The binder covered a mostly helical surface of the tail fiber assembly protein from Citrobacter, with a cluster of arginines in the middle, acidic residues on either side and a little exposed hydrophobic area. Every structure and binding effect described here was predicted by computer, and none was measured.

Target sequence: YKALFDAQGKGKIIKPDDNGYPVASEPVIDYVATAEAERTRRMSALTLRINRLVEAQDDGDITDSELAELAVLRECRTKLRRMDLSNAPDIDWPEVPGDVA

Starting minibinder, 80 residues: DEKLEKLKQLIQYYLNERQEIQEDQEVEEERQVKRVKEKNGDPEEIQQVKKKVRREFQTWFDDLDEYMQQRIQQVIQEMQ

Predicted complex (target, then binder):
Amino acid sequence: YKALFDAQGKGKIIKPDDNGYPVASEPVIDYVATAEAERTRRMSALTLRINRLVEAQDDGDITDSELAELAVLRECRTKLRRMDLSNAPDIDWPEVPGDVA
Amino acid sequence: DEKLEKLKQLIQYYLNERQEIQEDQEVEEERQVKRVKEKNGDPEEIQQVKKKVRREFQTWFDDLDEYMQQRIQQVIQEMQ
């Protein structure tokens, strides 16, 4: 049926019923695991930016503006690492420098 | 001399960053274990939550370790 195709487009899983007919069902979502994966992505992005600034610092090329950015990014990464994700999906992700004010 | 000092600074940065991650892992593991115990979780549930925390923090240790290997290699090549 067209309804089954529509359900697939909405992320539903097609499973057989007790009689073997295909039906749409809701996927099981582990919200905590999803939030943990999202934290990992955010942590990796922050770490990449932090590492570039630390290299500039080590090479003596860092500006005062970049030093301030480095401090804020490290604080953001620390806050992100320490977040309690057990209340997912209701997660208040920290703001990262470079976002709209 | 100058390159040796740079290498020492890289190692100090690595050790400090690693220690911060380790301390945060210990705090998070304690928090999650306490939460399981408050719900009368059995020893298997406690072990599962410890493993989960350690796996996630291992990702952050691996990212740090990969970066430091690259930086140390770069500094060593500059000493040539």

The binder's first helix set acidic side chains against the target's Arg74, Arg77, Arg81 and Arg82. Its second helix ran from the target's Glu36 across Met43 to Asp58. Each round made one change to the running best, and only improvements were carried forward.

Round 1 put aspartate in place of Asn16. Judged against the running best, the variant's predicted hold was neither noticeably firmer nor looser. Neither side chain made a lasting contact with the target from this first-helix position, so the added charge apparently had nothing to act on.

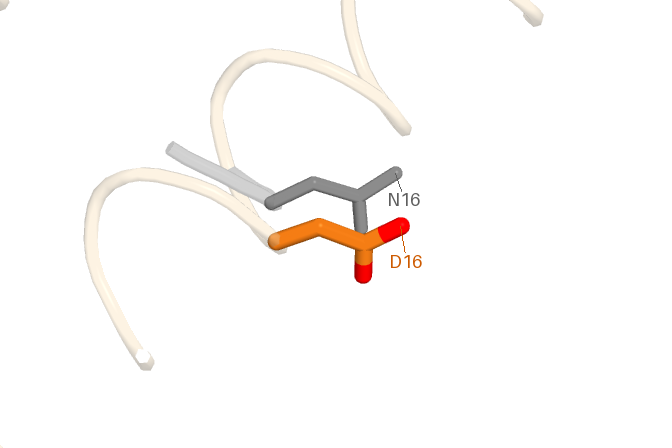
Aspartate in place of Asn16, with the old side chain gray and the new one orange; target residues, blue in close-ups, are too distant to appear here. These views use one predicted model apiece and draw its polar contacts as dashes; some don't hold up in repeat predictions, and the text doesn't count them.

Round 2 tried lysine in place of Phe57, and the predicted effect on affinity was severely detrimental. The phenylalanine had reached from the second helix to lie against the target's Arg81; with lysine, the binder could not be placed reliably. A flat ring suits an arginine, whereas a second positive charge probably repelled it.

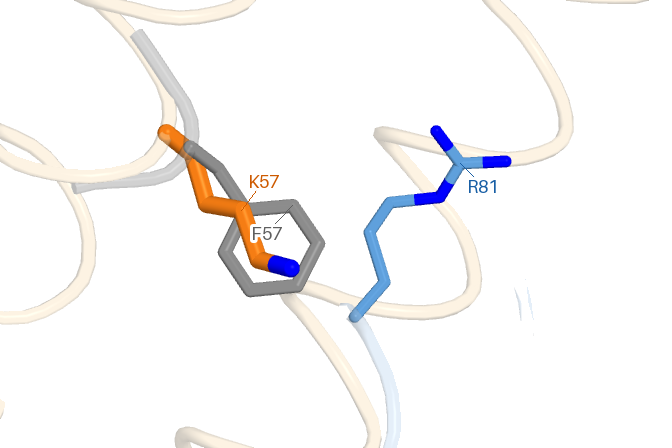
Lysine in place of Phe57, with the target's Arg81.

In round 3, with asparagine in place of Asp63, the modelled grip loosened. Both side chains only grazed the target's Ser44, so the contacts did not explain the loss. Removing a negative charge from the second helix may have weakened longer-range attraction to the arginine-rich surface.

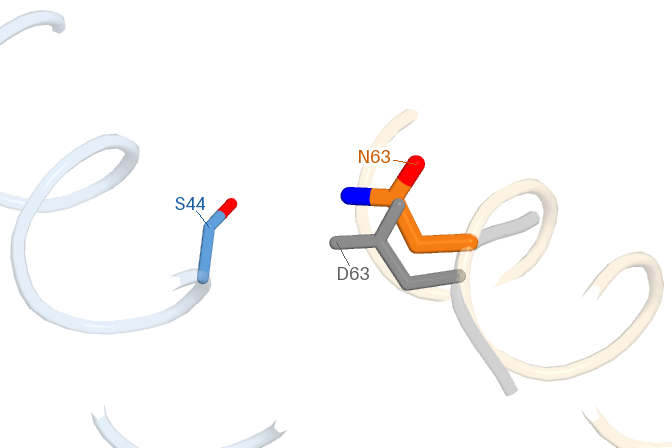
Asparagine in place of Asp63, near the target's Ser44.

Round 4 put phenylalanine in place of Tyr67. This form was predicted to grip more tightly and became the running best. The second-helix tyrosine had rested on the target's Asn51 and Glu55, hydrogen bonding to Glu55 and the Asn51 backbone. Phenylalanine gave up those bonds, kept the packing and also reached Val54, suggesting that a nonpolar fit mattered more than the hydroxyl. Elsewhere, the binder's Leu10 and Tyr13 settled against the target's Asp58 and Arg74 respectively, while its Lys6 lost a salt bridge to Asp59.

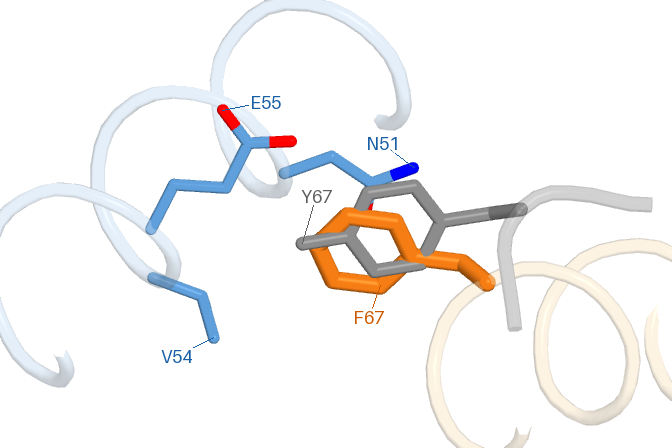
Phenylalanine in place of Tyr67, with the target's Asn51, Val54 and Glu55.

With leucine in place of Ile21 in round 5, the modelled binder held the target about as firmly. Either isomer leaned from the first helix onto the target's Arg81, so the branching seemed unimportant. The binder's Trp60 lost touch with the target's Arg39 at no evident cost.

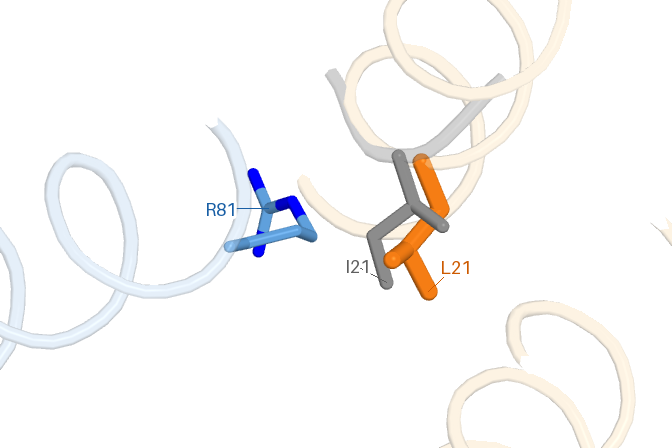
Leucine in place of Ile21, with the target's Arg81.

Round 6 put glutamate in place of Phe57. Against the running best, the predicted hold was far looser. The ring's contact with the target's Arg81 gave way to no dependable binding arrangement at all. Since both charges had fared badly here, the position probably needed hydrophobic or aromatic packing.

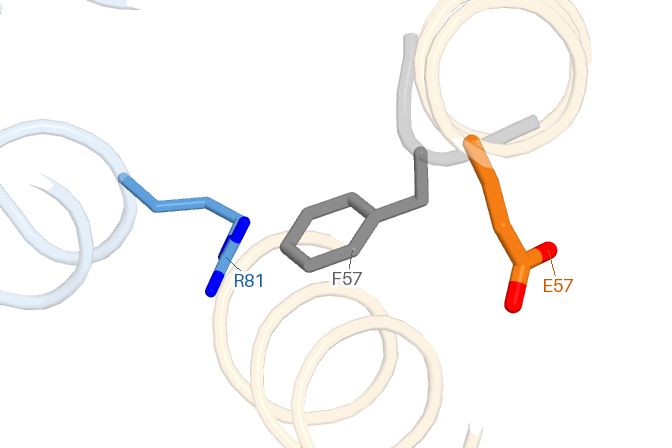
Glutamate in place of Phe57, with the target's Arg81.

Round 7 tried lysine in place of Glu20, and the computed effect on affinity was strongly detrimental. The first-helix glutamate had only brushed the target's Arg74, Thr78 and Arg81. The variant sat differently, its lysine forming a salt bridge with the target's Glu38 and lying against Arg41. Reversing a charge so near the arginines plausibly disfavored the original placement.

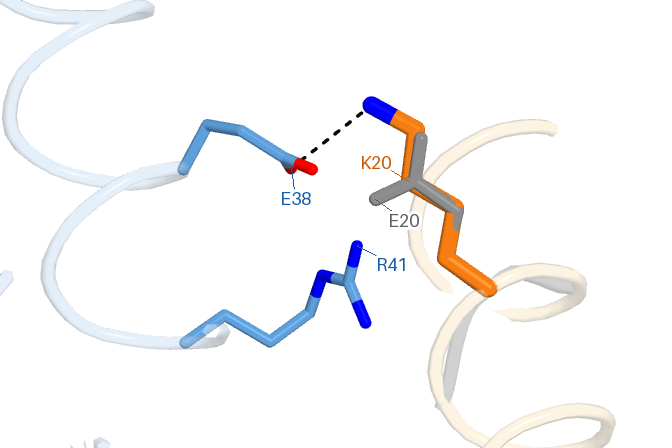
Lysine in place of Glu20, with the old binder laid onto the new pose and the target's Glu38 and Arg41 drawn.

In round 8, with histidine in place of Lys52, the predicted grip neither tightened nor loosened appreciably. A salt bridge from the second helix to the target's Glu36 became a hydrogen bond and packing with the same residue, apparently a fair exchange. The binder's Tyr13 also came away from the target's Arg74.

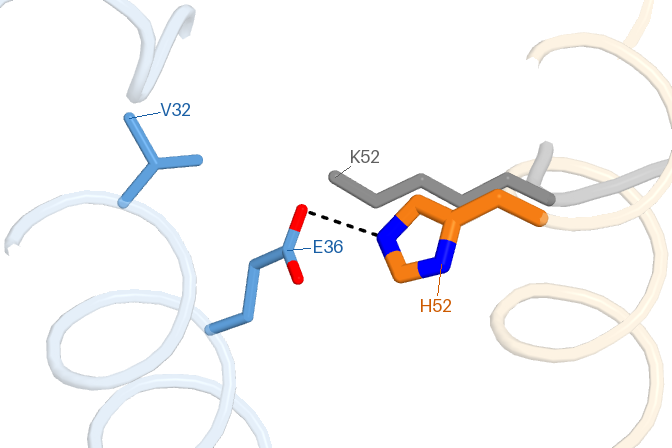
Histidine in place of Lys52, with the target's Val32 and Glu36.

Round 9 put tyrosine in place of Asp24's neighbor? 

Round 9 put glutamate in place of Asp24, and this form was predicted to grip far less tightly. From the first helix, aspartate had packed and formed salt bridges with the target's Arg81 and Arg82. The variant had no trustworthy placement. The charge was unchanged, so the extra methylene probably spoiled a close fit.

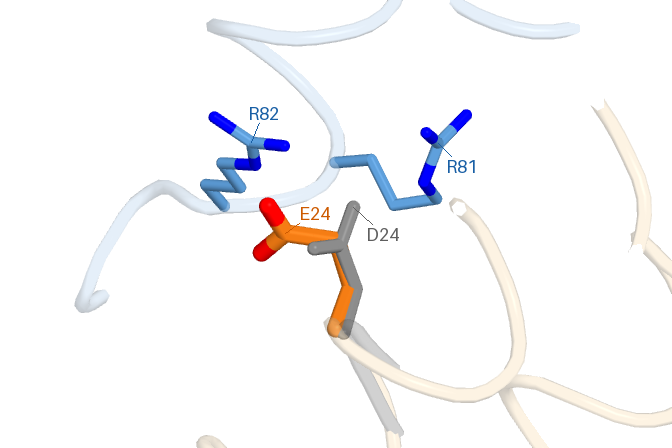
Glutamate in place of Asp24, laid onto the earlier pose beside the target's Arg81 and Arg82.

With tyrosine in place of Trp60 in round 10, the modelled binder held on about as firmly. The smaller ring on the second helix still covered the target's Met43 and Arg81, which seemed sufficient, though it missed Arg39. The binder's Lys52 gained packing with the target's Glu36, while its Leu10 and Tyr13 left Asp58 and Arg74.

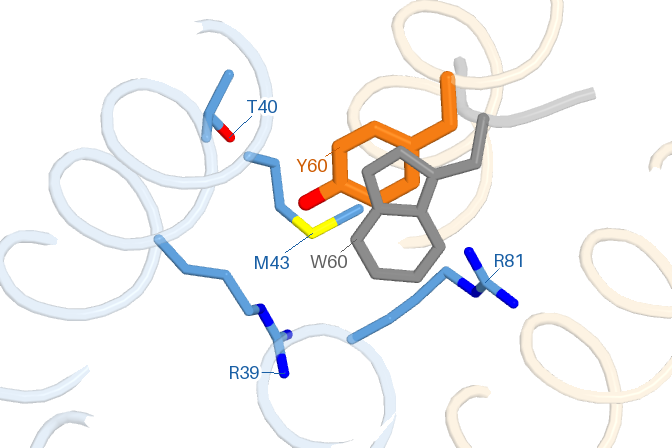
Tyrosine in place of Trp60, with the target's Arg39, Thr40, Met43 and Arg81.

Round 11 put arginine in place of Glu17. Judged against the running best, the computed hold was much looser. The first-helix glutamate had formed salt bridges with the target's Arg74 and Arg77. Arginine presumably turned that attraction into repulsion, and no convincing complex emerged.

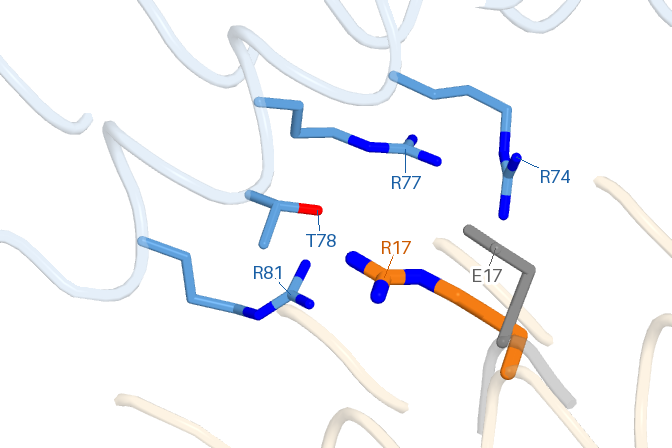
Arginine in place of Glu17, laid onto the earlier pose with the target's Arg74, Arg77, Thr78 and Arg81.

Round 12 tried serine in place of Asp24, and the expected effect on affinity was heavily detrimental. Where aspartate had paired with the target's Arg81 and Arg82, the binder's position now became uncertain. A small neutral hydroxyl was probably a poor substitute for the carboxylate.

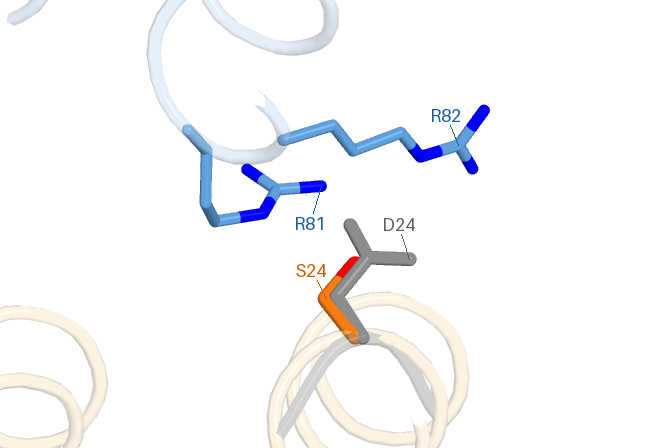
Serine in place of Asp24, laid onto the earlier pose with the target's Arg81 and Arg82.

In round 13, with lysine in place of the binder's Gln74, the predicted grip tightened, and the change joined Phe67 in the running best. Glutamine had found no stable partner, whereas lysine reached from the second helix to form a salt bridge with the target's Asp59, the likely source of the gain. The binder's Glu20 also paired with the target's Arg82, and its Arg35 and Lys52 gained packing with Ser86 and Glu36. Its Leu10 and Tyr13 lost their packing.

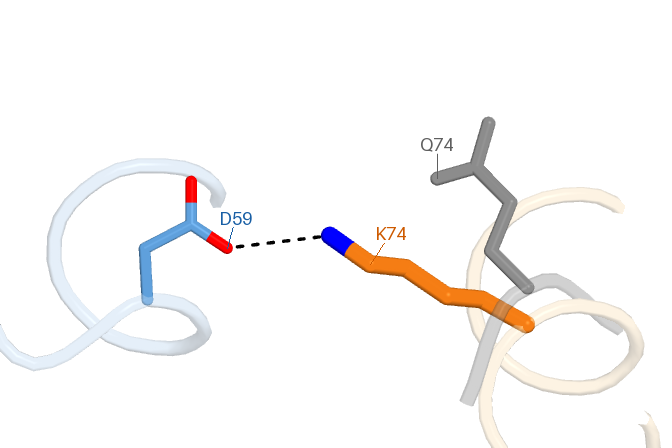
Lysine in place of Gln74, with the target's Asp59.

Round 14 again put leucine in place of Ile21, now alongside Lys74, and this form was predicted to grip about as tightly. Contact with the target's Arg81 persisted. The binder's Glu56 no longer crowded the target's like-charged Glu36, but that brought no clear benefit.

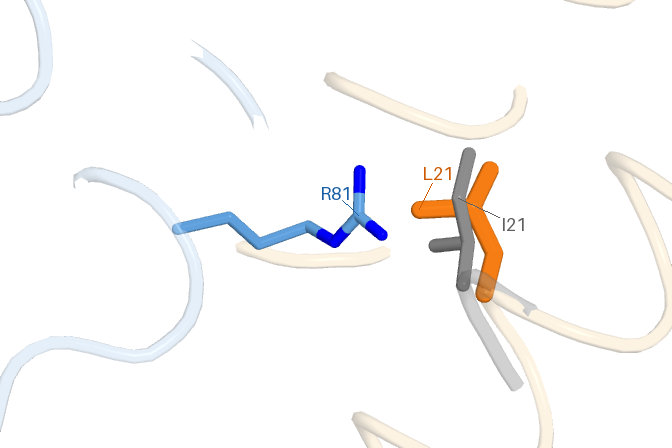
Leucine in place of Ile21, beside the target's Arg81.

With histidine in place of Arg71 in round 15, the modelled binder held the target less firmly. The second-helix arginine had lain on the target's Val54 and formed a salt bridge with Asp58. Histidine, shorter and mostly neutral, touched Glu55 and Asp58 and hydrogen bonded to the latter. The missing charge pair probably mattered, though contacts also came and went elsewhere.

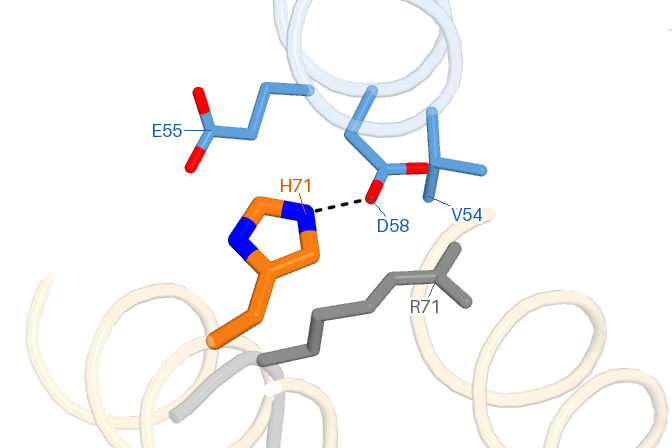
Histidine in place of Arg71, with the target's Val54, Glu55 and Asp58.

Round 16 tried glutamate in place of Trp60, and the predicted effect on affinity was detrimental. Glutamate lost the target's Arg39, still touched Met43 and Arg81, and added a salt bridge to Arg81. Even with the binder's Glu17 also pairing with the target's Arg74, the new attractions apparently could not replace a broad ring.

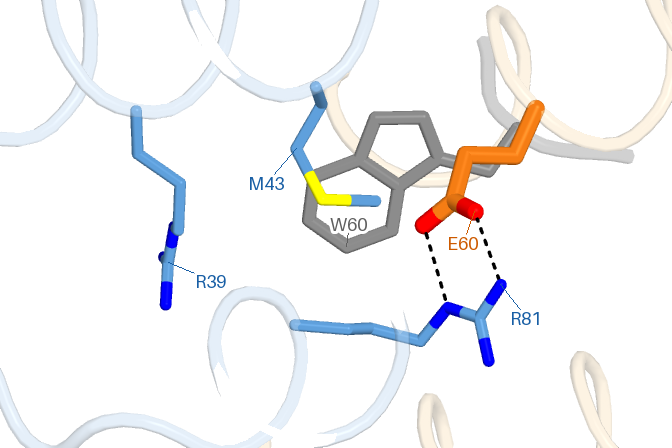
Glutamate in place of Trp60, with the target's Arg39, Met43 and Arg81.

In round 17, with tyrosine back in place of Phe67, the computed grip loosened greatly. Tyrosine regained its hydrogen bond to the target's Asn51 backbone but lost packing with Val54 and Glu55. The binder's Glu17 gained salt bridges, while its Lys74 and Glu20 lost theirs to Asp59 and Arg82. Accommodating the hydroxyl may have shifted the interface.

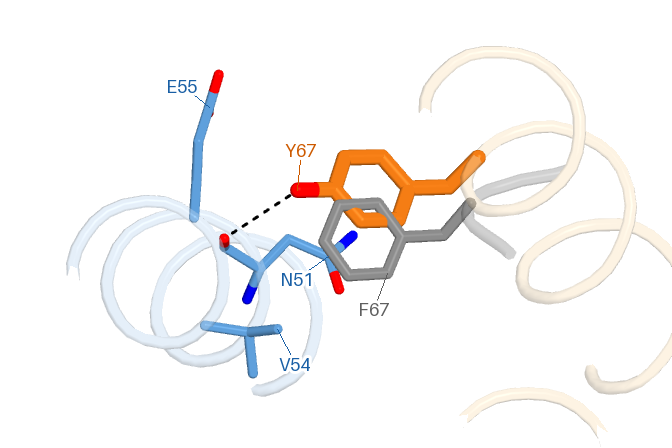
Tyrosine in place of Phe67, with the target's Asn51, Val54 and Glu55.

Round 18 put serine in place of Asp24, this time with Lys74 present, and this form was predicted to grip less tightly. Serine touched the target's Arg81 and Arg82 and hydrogen bonded to Arg82, but aspartate's salt bridges were gone. New bridges from the binder's Glu17 and Glu23 to Arg77 and Arg82 may have partly compensated.

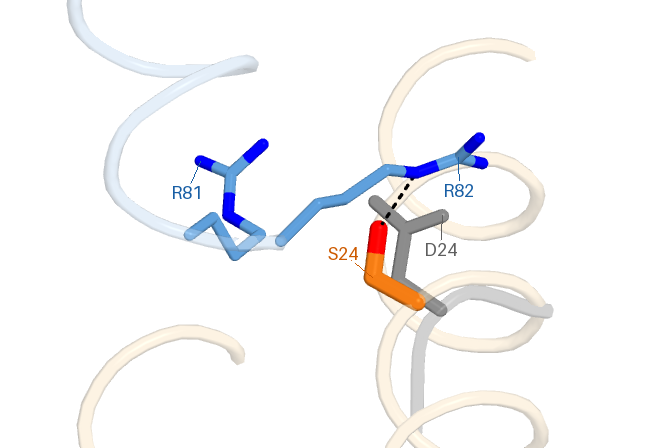
Serine in place of Asp24, with the target's Arg81 and Arg82.

The best design overall came from round 13, carried phenylalanine in place of Tyr67 and lysine in place of Gln74, and was predicted to bind far better than the start.

Final sequence: DEKLEKLKQLIQYYLNERQEIQEDQEVEEERQVKRVKEKNGDPEEIQQVKKKVRREFQTWFDDLDEFMQQRIQKVIQEMQ

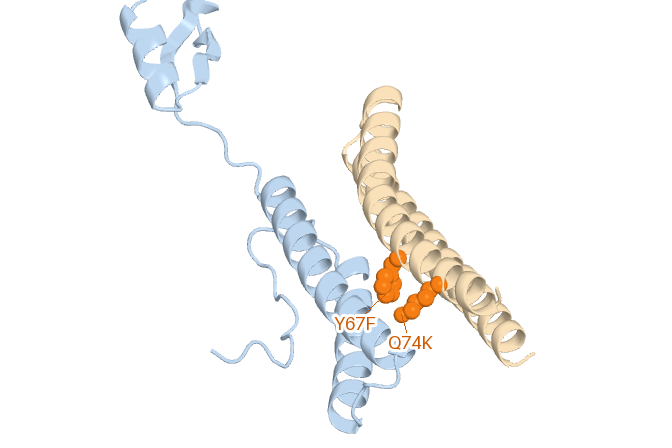
The final complex, with the target pale blue, the binder pale orange and the changed side chains, Phe67 and Lys74, as orange spheres.

The predictions favored a binder that met the target's arginines with acids at positions 17, 20 and 24, specifically aspartate at 24, and met Asp58 and Asp59 with arginine at 71 and lysine at 74. They also favored rings along the second helix: phenylalanine at 57 against the target's Arg81, tryptophan or tyrosine at 60 over Met43 and Arg81, and phenylalanine at 67 against Asn51, Val54 and Glu55. Binder positions 16, 21 and 52 tolerated the changes tried. The predictions argued against positive charge at 17 or 20, either charge at 57, a longer or neutral side chain at 24, glutamate at 60, a hydroxyl at 67, and loss of charge at 63 or 71.